The target is a tail protein known from metagenomic sequences, and the chain used here may be just one domain of it. The binder is a 121-residue nanobody.

Target sequence: MANPNYEFQGLPDETERIVVTDVAQQFTTAQYMKNSSPAIAVVITCETHQIRFCLGGSTPTAGATGLGHILYVGQSLRLSSGRAIQTFSFINHTDQSAGVIQATWEFEPGV

Starting nanobody sequence: QVQLVESGGRLVQTGGSLRLSCAASGDTFSIREMGWFRQAPGKEREFVAAIFWGSGRAYYADSVAGRFTISRDNAKNTVALQMNSLKPEDTAIYYCAADVLSDTDDFEFYWGQGTQVTVSS

Co-folded model of the target and the binder:
Amino acid sequence: MANPNYEFQGLPDETERIVVTDVAQQFTTAQYMKNSSPAIAVVITCETHQIRFCLGGSTPTAGATGLGHILYVGQSLRLSSGRAIQTFSFINHTDQSAGVIQATWEFEPGV
Amino acid sequence: QVQLVESGGRLVQTGGSLRLSCAASGDTFSIREMGWFRQAPGKEREFVAAIFWGSGRAYYADSVAGRFTISRDNAKNTVALQMNSLKPEDTAIYYCAADVLSDTDDFEFYWGQGTQVTVSS
Repeated sequence: MANPNYEFQGLPDETERIVVTDVAQQFTTAQYMKNSSPAIAVVITCETHQIRFCLGGSTPTAGATGLGHILYVGQSLRLSSGRAIQTFSFINHTDQSAGVIQATWEFEPGV
Repeated sequence: QVQLVESGGRLVQTGGSLRLSCAASGDTFSIREMGWFRQAPGKEREFVAAIFWGSGRAYYADSVAGRFTISRDNAKNTVALQMNSLKPEDTAIYYCAADVLSDTDDFEFYWGQGTQVTVSS
């Protein structure tokens, strides 16, 4: 049975493949803006290797004792507020592991 | 709130250079990122360049990379866009934009009024 938290509520746009690096990253405004309107949500799936992430302004760090939630390979996460999208920061769990996330942005109908 | 005022747009010849400036006022501690978008007649507004307010990391649209440079002056709450090797395709209204860290579920995104850049053949 599908998890309804992974069903899109807005209009999904293109999927972006993002290589995760050994330096903490954030989404850029350019990634979540379409026609002068920001996205309302993003669905993220982790692949290749697990990553760490923080919300709310903390910066994740790599390693077994690092800061941040772990998003495991095959797991998905939906961010559905402006502050969550703005403060989402992510890094490889392990240096040089080349983690990947697939991100699909959702927009208000009519955007 | 953040208010944005652009300046510097004018007519220049192909191959020329131009520097745009944008002054931010208001709650500048809440700015996450500032940058420039542009809109040519009959086209959608497109990203040009931006800079993260905290780290100073800059990034650019592929169409302007290597030709345009964004910079900021945190003391004056300004960003500037140095545009070199201008092409007729760069003709557009250039809008300063601020991505403000929201206290709500919604984004707070602010636009300036725009400044016209025209690149003649």

Numbering runs sequentially along each chain rather than following an antibody scheme. The site spans two neighboring parts of the target. One runs from Q26 to A39, with T29, A30 and Y32 in helix and the other site residues in loops. The other runs from S81 to T87 and is mostly helical. The nanobody meets the first with all three of its CDR loops and some framework residues, and the second mainly with CDR3.

All structures and binding effects here are computed predictions, not measurements. Each variant is made from the best design so far, called the parent, and compared with it.

The first variant combines R32Y in CDR1, R57N in CDR2 and V100K in CDR3. The binder's R32 hydrogen-bonds to the target's T29 and Y32 and the backbone of F27 and Q86. R57 grazes Q26 and T28, and the V100 backbone bonds to Q86. With the parent as the baseline, the set sharply lowers predicted affinity. No reliable pose emerges, so there are no new contacts to inspect, and the blame cannot be divided.

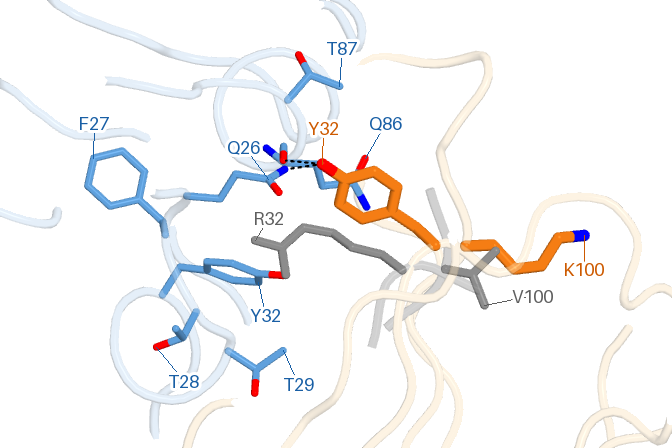
R32Y and V100K near target F27, T29, Y32 and Q86, with old side chains gray, new ones orange and target residues blue. Here and below, any dashes link polar atoms that lie close in one sampled model; the text counts only contacts that most of the models share.

D99L replaces a CDR3 aspartate that hydrogen-bonds to the target's T29, Y32 and Q86. The predicted effect on binding is strongly unfavorable. Leucine only rests against Y32, while the binder's R32 loses its bonds to F27, Y32 and Q86 and sits near the like-charged target R83. A hydrocarbon side chain cannot accept hydrogen bonds, and removing the carboxylate probably unsettles the surrounding polar network.

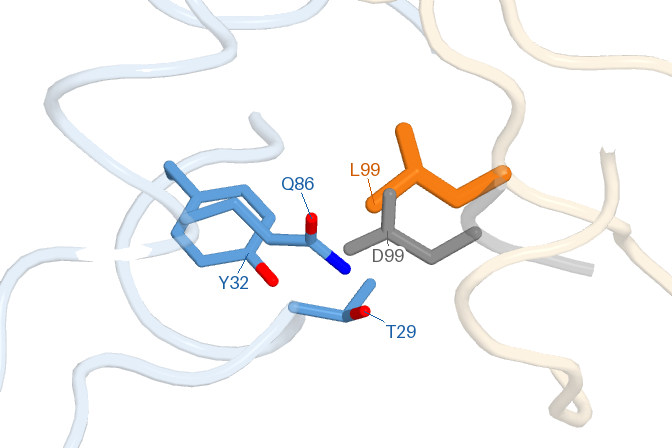
D99L beside target T29, Y32 and Q86.

Next come Y59F, S102I and D106E. Y59, in CDR2, lies against the target's T28 and A30 and bonds to the backbone of T29 and A30. The S102 backbone bonds to R83 and Q86, and D106 has no lasting contact. It seems that this trio, placed in the parent, is very unfavorable to modelled binding. The complex cannot be placed with confidence. Losing the tyrosine hydroxyl is a plausible cause, but it is not tested alone.

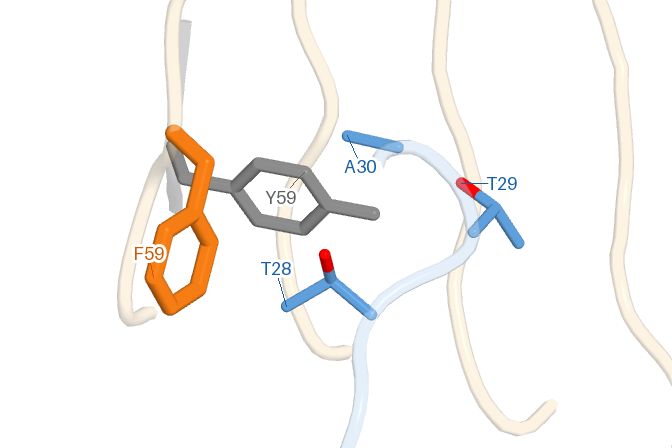
Y59F beside target T28, T29 and A30.

D99T puts a small polar residue in place of the aspartate bonded to target T29, Y32 and Q86. Relative to the parent, expected affinity falls steeply. Threonine only brushes those residues, and the binder's Y59 loses its hold on A30. Polarity alone appears insufficient, perhaps because threonine lacks the reach and charge of a carboxylate.

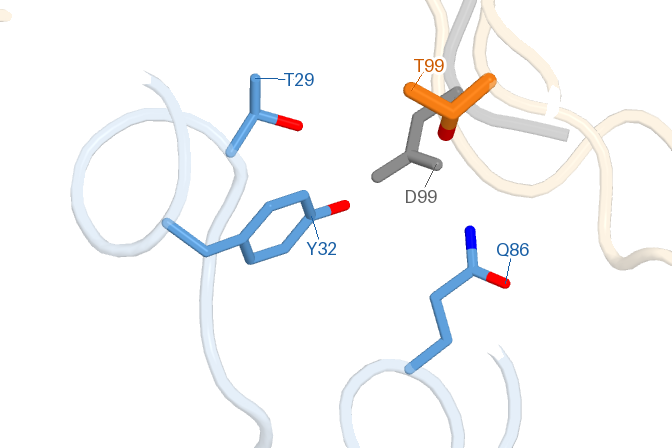
D99T beside target T29, Y32 and Q86.

F52Y, F107A and F109Y alter three of the binder's phenylalanines. F52 touches the target's T28, F109 touches T29 and M33, and F107 nestles among Y32, P38, G82, I85 and Q86. The computed verdict is heavily unfavorable. There is no trustworthy pose. Alanine would leave much of the space around position 107 empty, though the added hydroxyls could also contribute.

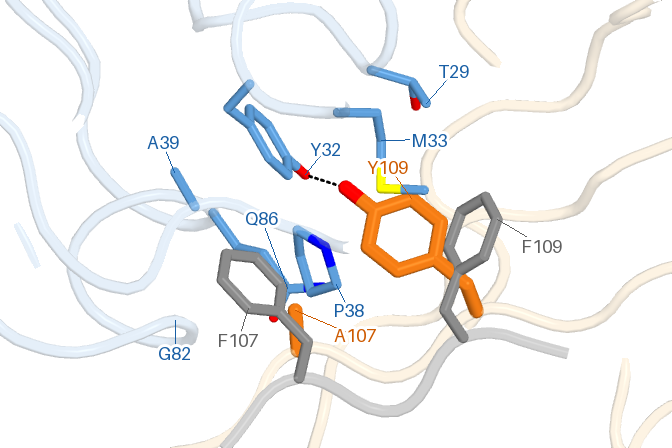
F107A and F109Y near target T29, Y32, M33, P38, G82 and Q86.

D106Y changes a CDR3 residue that makes no persistent contact with the target. In the parent, it appears favorable to predicted binding, and this variant becomes the new parent. The tyrosine only skims the target's G82, but the binder's E33 now packs against T28 and its F37 against M33. So little direct contact hardly explains the gain, which may come from a change in how the loop sits.

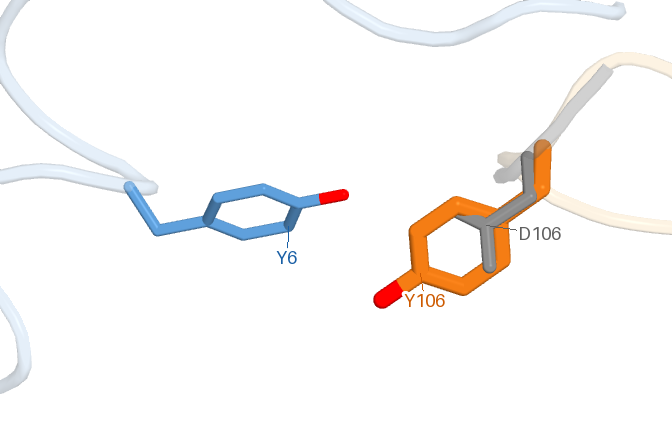
D106Y with target Y6.

Y59W, D99V and F107G are then made together. They replace the tyrosine bonded to the target's T29 and A30 backbone, the aspartate bonded to T29, Y32 and Q86, and the ring lying between Y32, P38 and the G82 helix. Against the new baseline, predicted affinity drops drastically. No dependable pose is found. Valine cannot make the aspartate's bonds and glycine has no side chain to pack, but their shares of the loss are unknown.

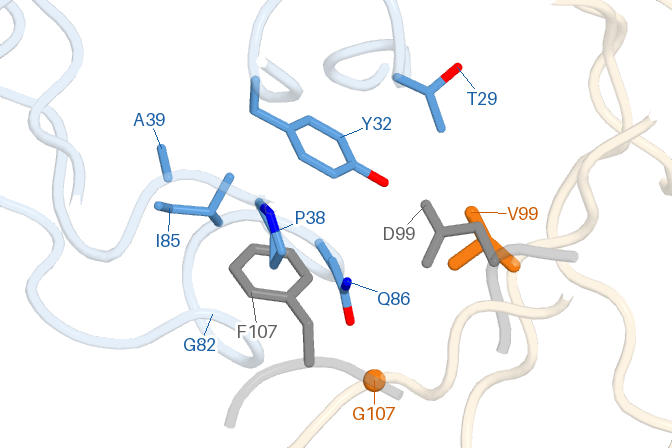
F107G and D99V near target T29, Y32, P38, I85 and Q86.

R32Y now appears alone. In this parent, the arginine bonds to the target's Y32 and the backbone of F27 and Q86, and lies against Y32 and Q86. For binding, the prediction is severely unfavorable. Again the pose is unresolved, so this mutation could by itself account for the first variant's result. A rigid ring probably cannot stand in for a flexible, positively charged donor reaching toward backbone carbonyls.

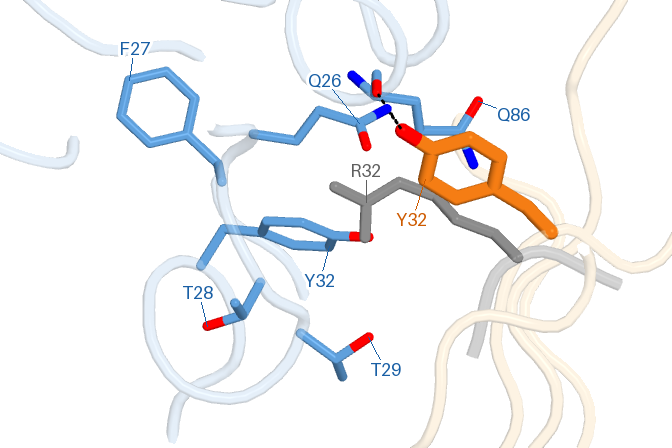
R32Y near target F27, T29, Y32 and Q86.

Y106P replaces the tyrosine that skims the target's G82. Placed in the parent, it seems highly unfavorable to computed binding. Proline makes no stable contact, the binder's E33 and F37 lose their packing on T28 and M33, and Y59 loses its bond to A30. Proline restricts the backbone and lacks an amide hydrogen, so it may distort CDR3 right beside F107.

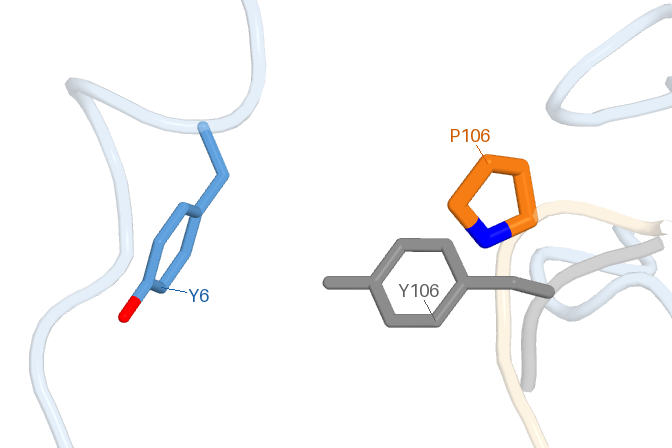
Y106P with target Y6.

R32K exchanges the arginine bonded to target F27, Y32 and Q86 for another positive residue. With the parent as the baseline, it raises predicted affinity and is carried forward alongside Y106. Lysine keeps the bonds to the F27 backbone and Y32 and still lies against Q86, but gives up the Q86 backbone bond and the packing on Y32. The contacts do not explain the improvement, although a slimmer cation may fit more easily here than either arginine or tyrosine.

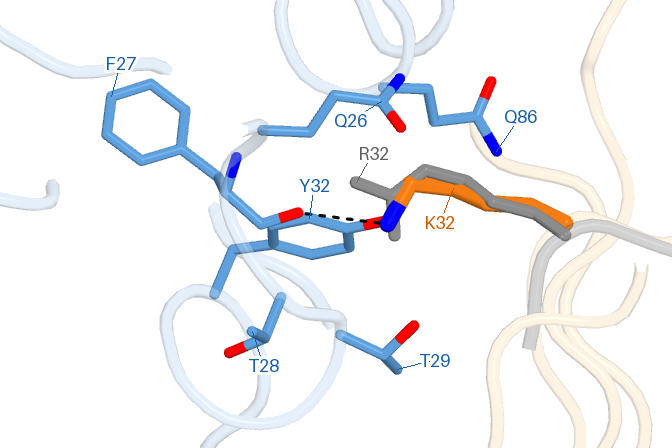
R32K near target F27, T29, Y32 and Q86.

The next variant joins R57W, L101Y and D105Q. R57 grazes the target's T28, L101 rests on Q86, and D105 touches S81 while bonding backbone to backbone with G82. The modelled effect on binding is favorable, and all three mutations enter the parent. W57 packs against T28, and the binder's F52 gains contact with Q26. Y101 hydrogen-bonds to Q26 and covers Q86 and T87, while Q105 keeps the G82 bond but leaves S81. The larger aromatic surfaces plausibly help, though this variant cannot assign the credit.

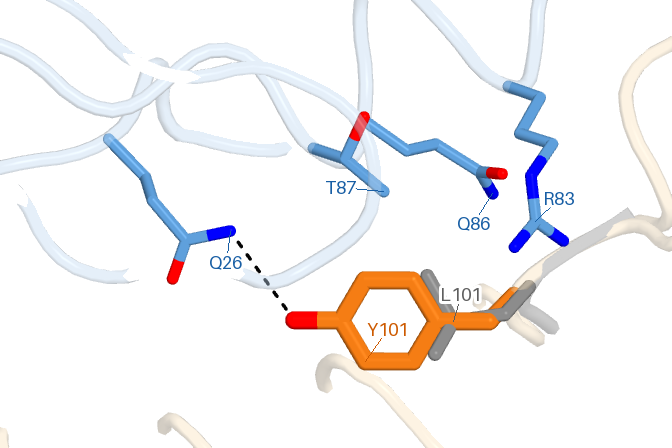
L101Y near target Q26, R83, Q86 and T87.

Y59L, S102W and T104S follow. Y59 bonds to the target's T29 and A30 backbone, the S102 backbone bonds to R83 and Q86, and T104 lightly touches R83. Together in the parent, they look very unfavorable to predicted binding. L59 retains only packing on T28, W102 keeps the R83 bond but not the Q86 one, and S104 still just brushes R83. The binder's D99 also loses its bond to T29. The missing hydrogen bonds probably matter, but no single mutation is isolated.

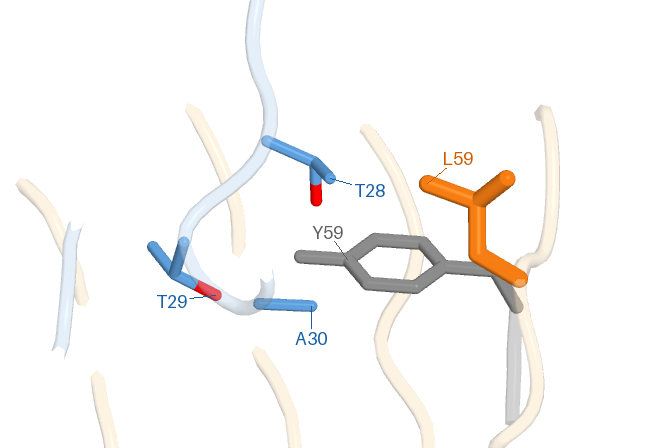
Y59L beside target T28, T29 and A30.

W57Y, D99E and F107M are fairly conservative changes. W57 lies on the target's T28, D99 bonds to T29, Y32 and Q86, and F107 sits among Y32, P38, G82, I85 and Q86. Compared with the parent, the set lowers expected affinity. Y57 loses steady contact, E99 keeps the hydrogen bonds but no longer packs on T29, and M107 touches the same residues as phenylalanine. The decline is milder than in other variants at 99 or 107, which suggests that a carboxylate and hydrophobic bulk preserve much of what those positions need.

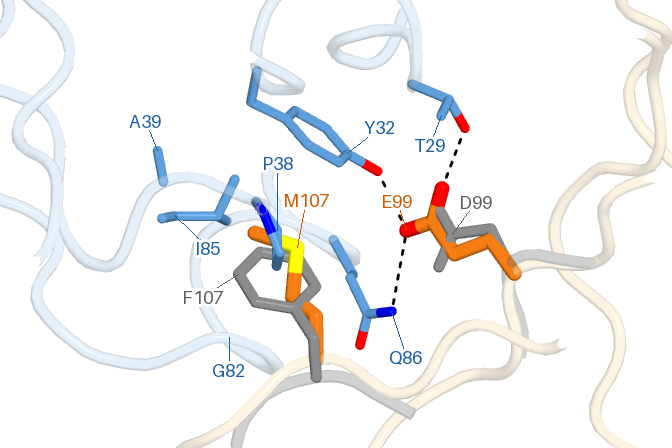
F107M and D99E near target T29, Y32, P38, I85 and Q86.

Y59W is now tried alone, replacing the tyrosine that lies on target T28 and A30 and bonds to the T29 and A30 backbone. The predicted effect is strongly unfavorable. Tryptophan keeps only the T28 contact, while the binder's W57 loses its packing on T28 and D99 its bond to T29. Aromatic character is apparently not enough. Phenylalanine, leucine and tryptophan all lack the hydroxyl that likely anchors this position.

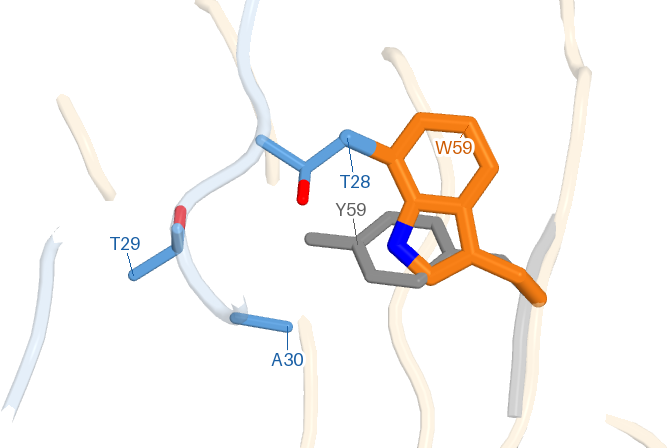
Y59W beside target T28, T29 and A30.

F52H, Y101S and F107N swap three aromatic residues for smaller, more polar ones. F52 touches the target's Q26 and T28, Y101 bonds to Q26 and covers Q86 and T87, and F107 occupies the patch around Y32, P38 and I85. It seems that the combination is deeply unfavorable to modelled binding. No credible pose results. Lost packing is a reasonable explanation, though it cannot be traced to one position.

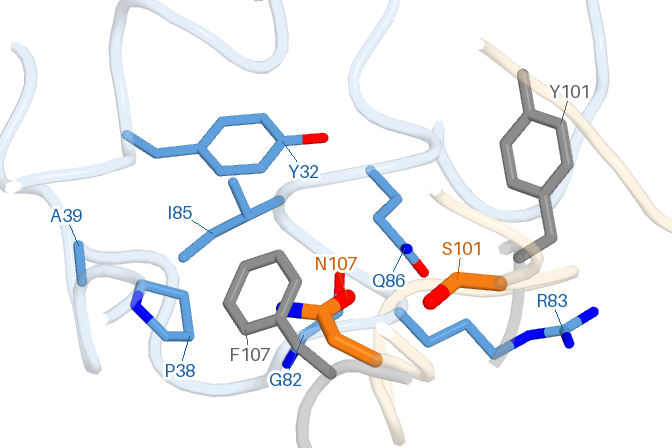
F107N and Y101S, laid onto the parent's pose, near target Y32, P38, I85 and Q86.

Q105T changes a residue whose contact is a backbone-to-backbone hydrogen bond with the target's G82. It keeps predicted affinity at about the baseline, so the parent retains Q105. Threonine preserves the bond and adds packing on S81. Aspartate, glutamine and threonine all support this bond, suggesting that the main chain matters more here than the side chain.

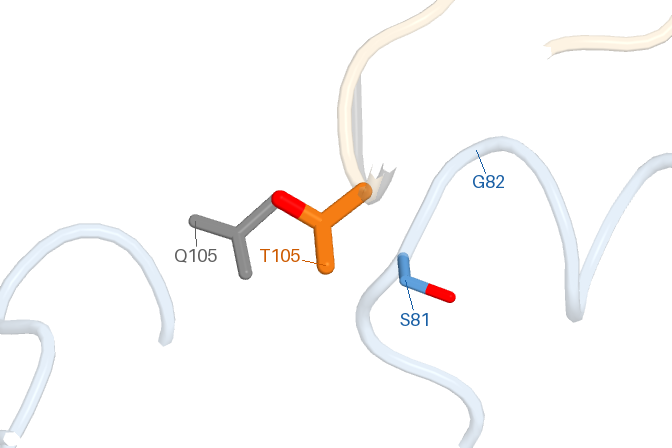
Q105T beside target S81 and G82.

Y101H replaces the tyrosine that bonds to the target's Q26 and lies across Q86 and T87. The computed effect on binding is unfavorable. Histidine merely grazes Q86, and the binder's F52 loses contact with Q26. The shorter side chain probably cannot span from Q86 to Q26, a bridge that the original leucine does not make either.

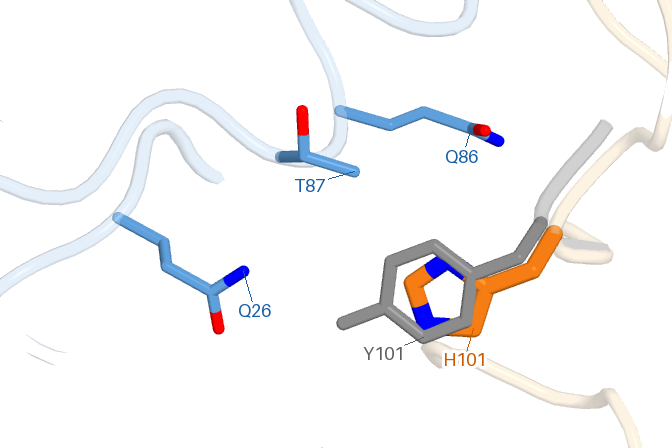
Y101H near target Q26, Q86 and T87.

The best design overall carries R32K, R57W, L101Y, D105Q and D106Y. It is predicted to bind far better than the starting nanobody, and its interface is modelled with confidence.

Final sequence: QVQLVESGGRLVQTGGSLRLSCAASGDTFSIKEMGWFRQAPGKEREFVAAIFWGSGWAYYADSVAGRFTISRDNAKNTVALQMNSLKPEDTAIYYCAADVYSDTQYFEFYWGQGTQVTVSS

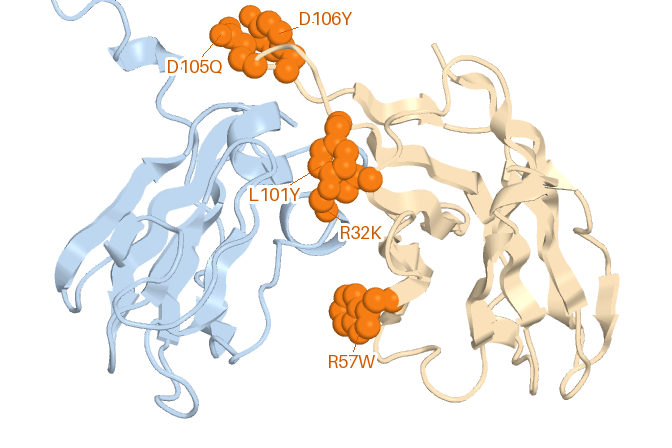
The whole final complex, with the target pale blue, the binder pale orange and side chains that differ from the start as orange spheres.

The predictions favor a binder that satisfies the polar center of this site, formed by the target's T29, Y32 and Q86 and the nearby backbone. That calls for a carboxylate at binder position 99, with aspartate the best supported, a flexible cation at 32, preferably lysine, and a tyrosine at 59 whose hydroxyl reaches the T29 and A30 backbone.

Around that center, they favor large side chains that pack. Tyrosine at 101 bridges the target's Q26 to Q86 and T87, and tyrosine at 106 helps despite little direct contact. Phenylalanine at 107 against Y32, P38 and I85, and tryptophan at 57 against T28, also look suitable, though neither position is changed alone. CDR3 should keep its backbone bonds to G82, R83 and Q86, with some freedom in the side chain at 105. The predictions argue against uncharged replacements at 99, tyrosine at 32, substitutes for tyrosine at 59, histidine at 101, proline at 106 and, less certainly, small or polar residues at 107.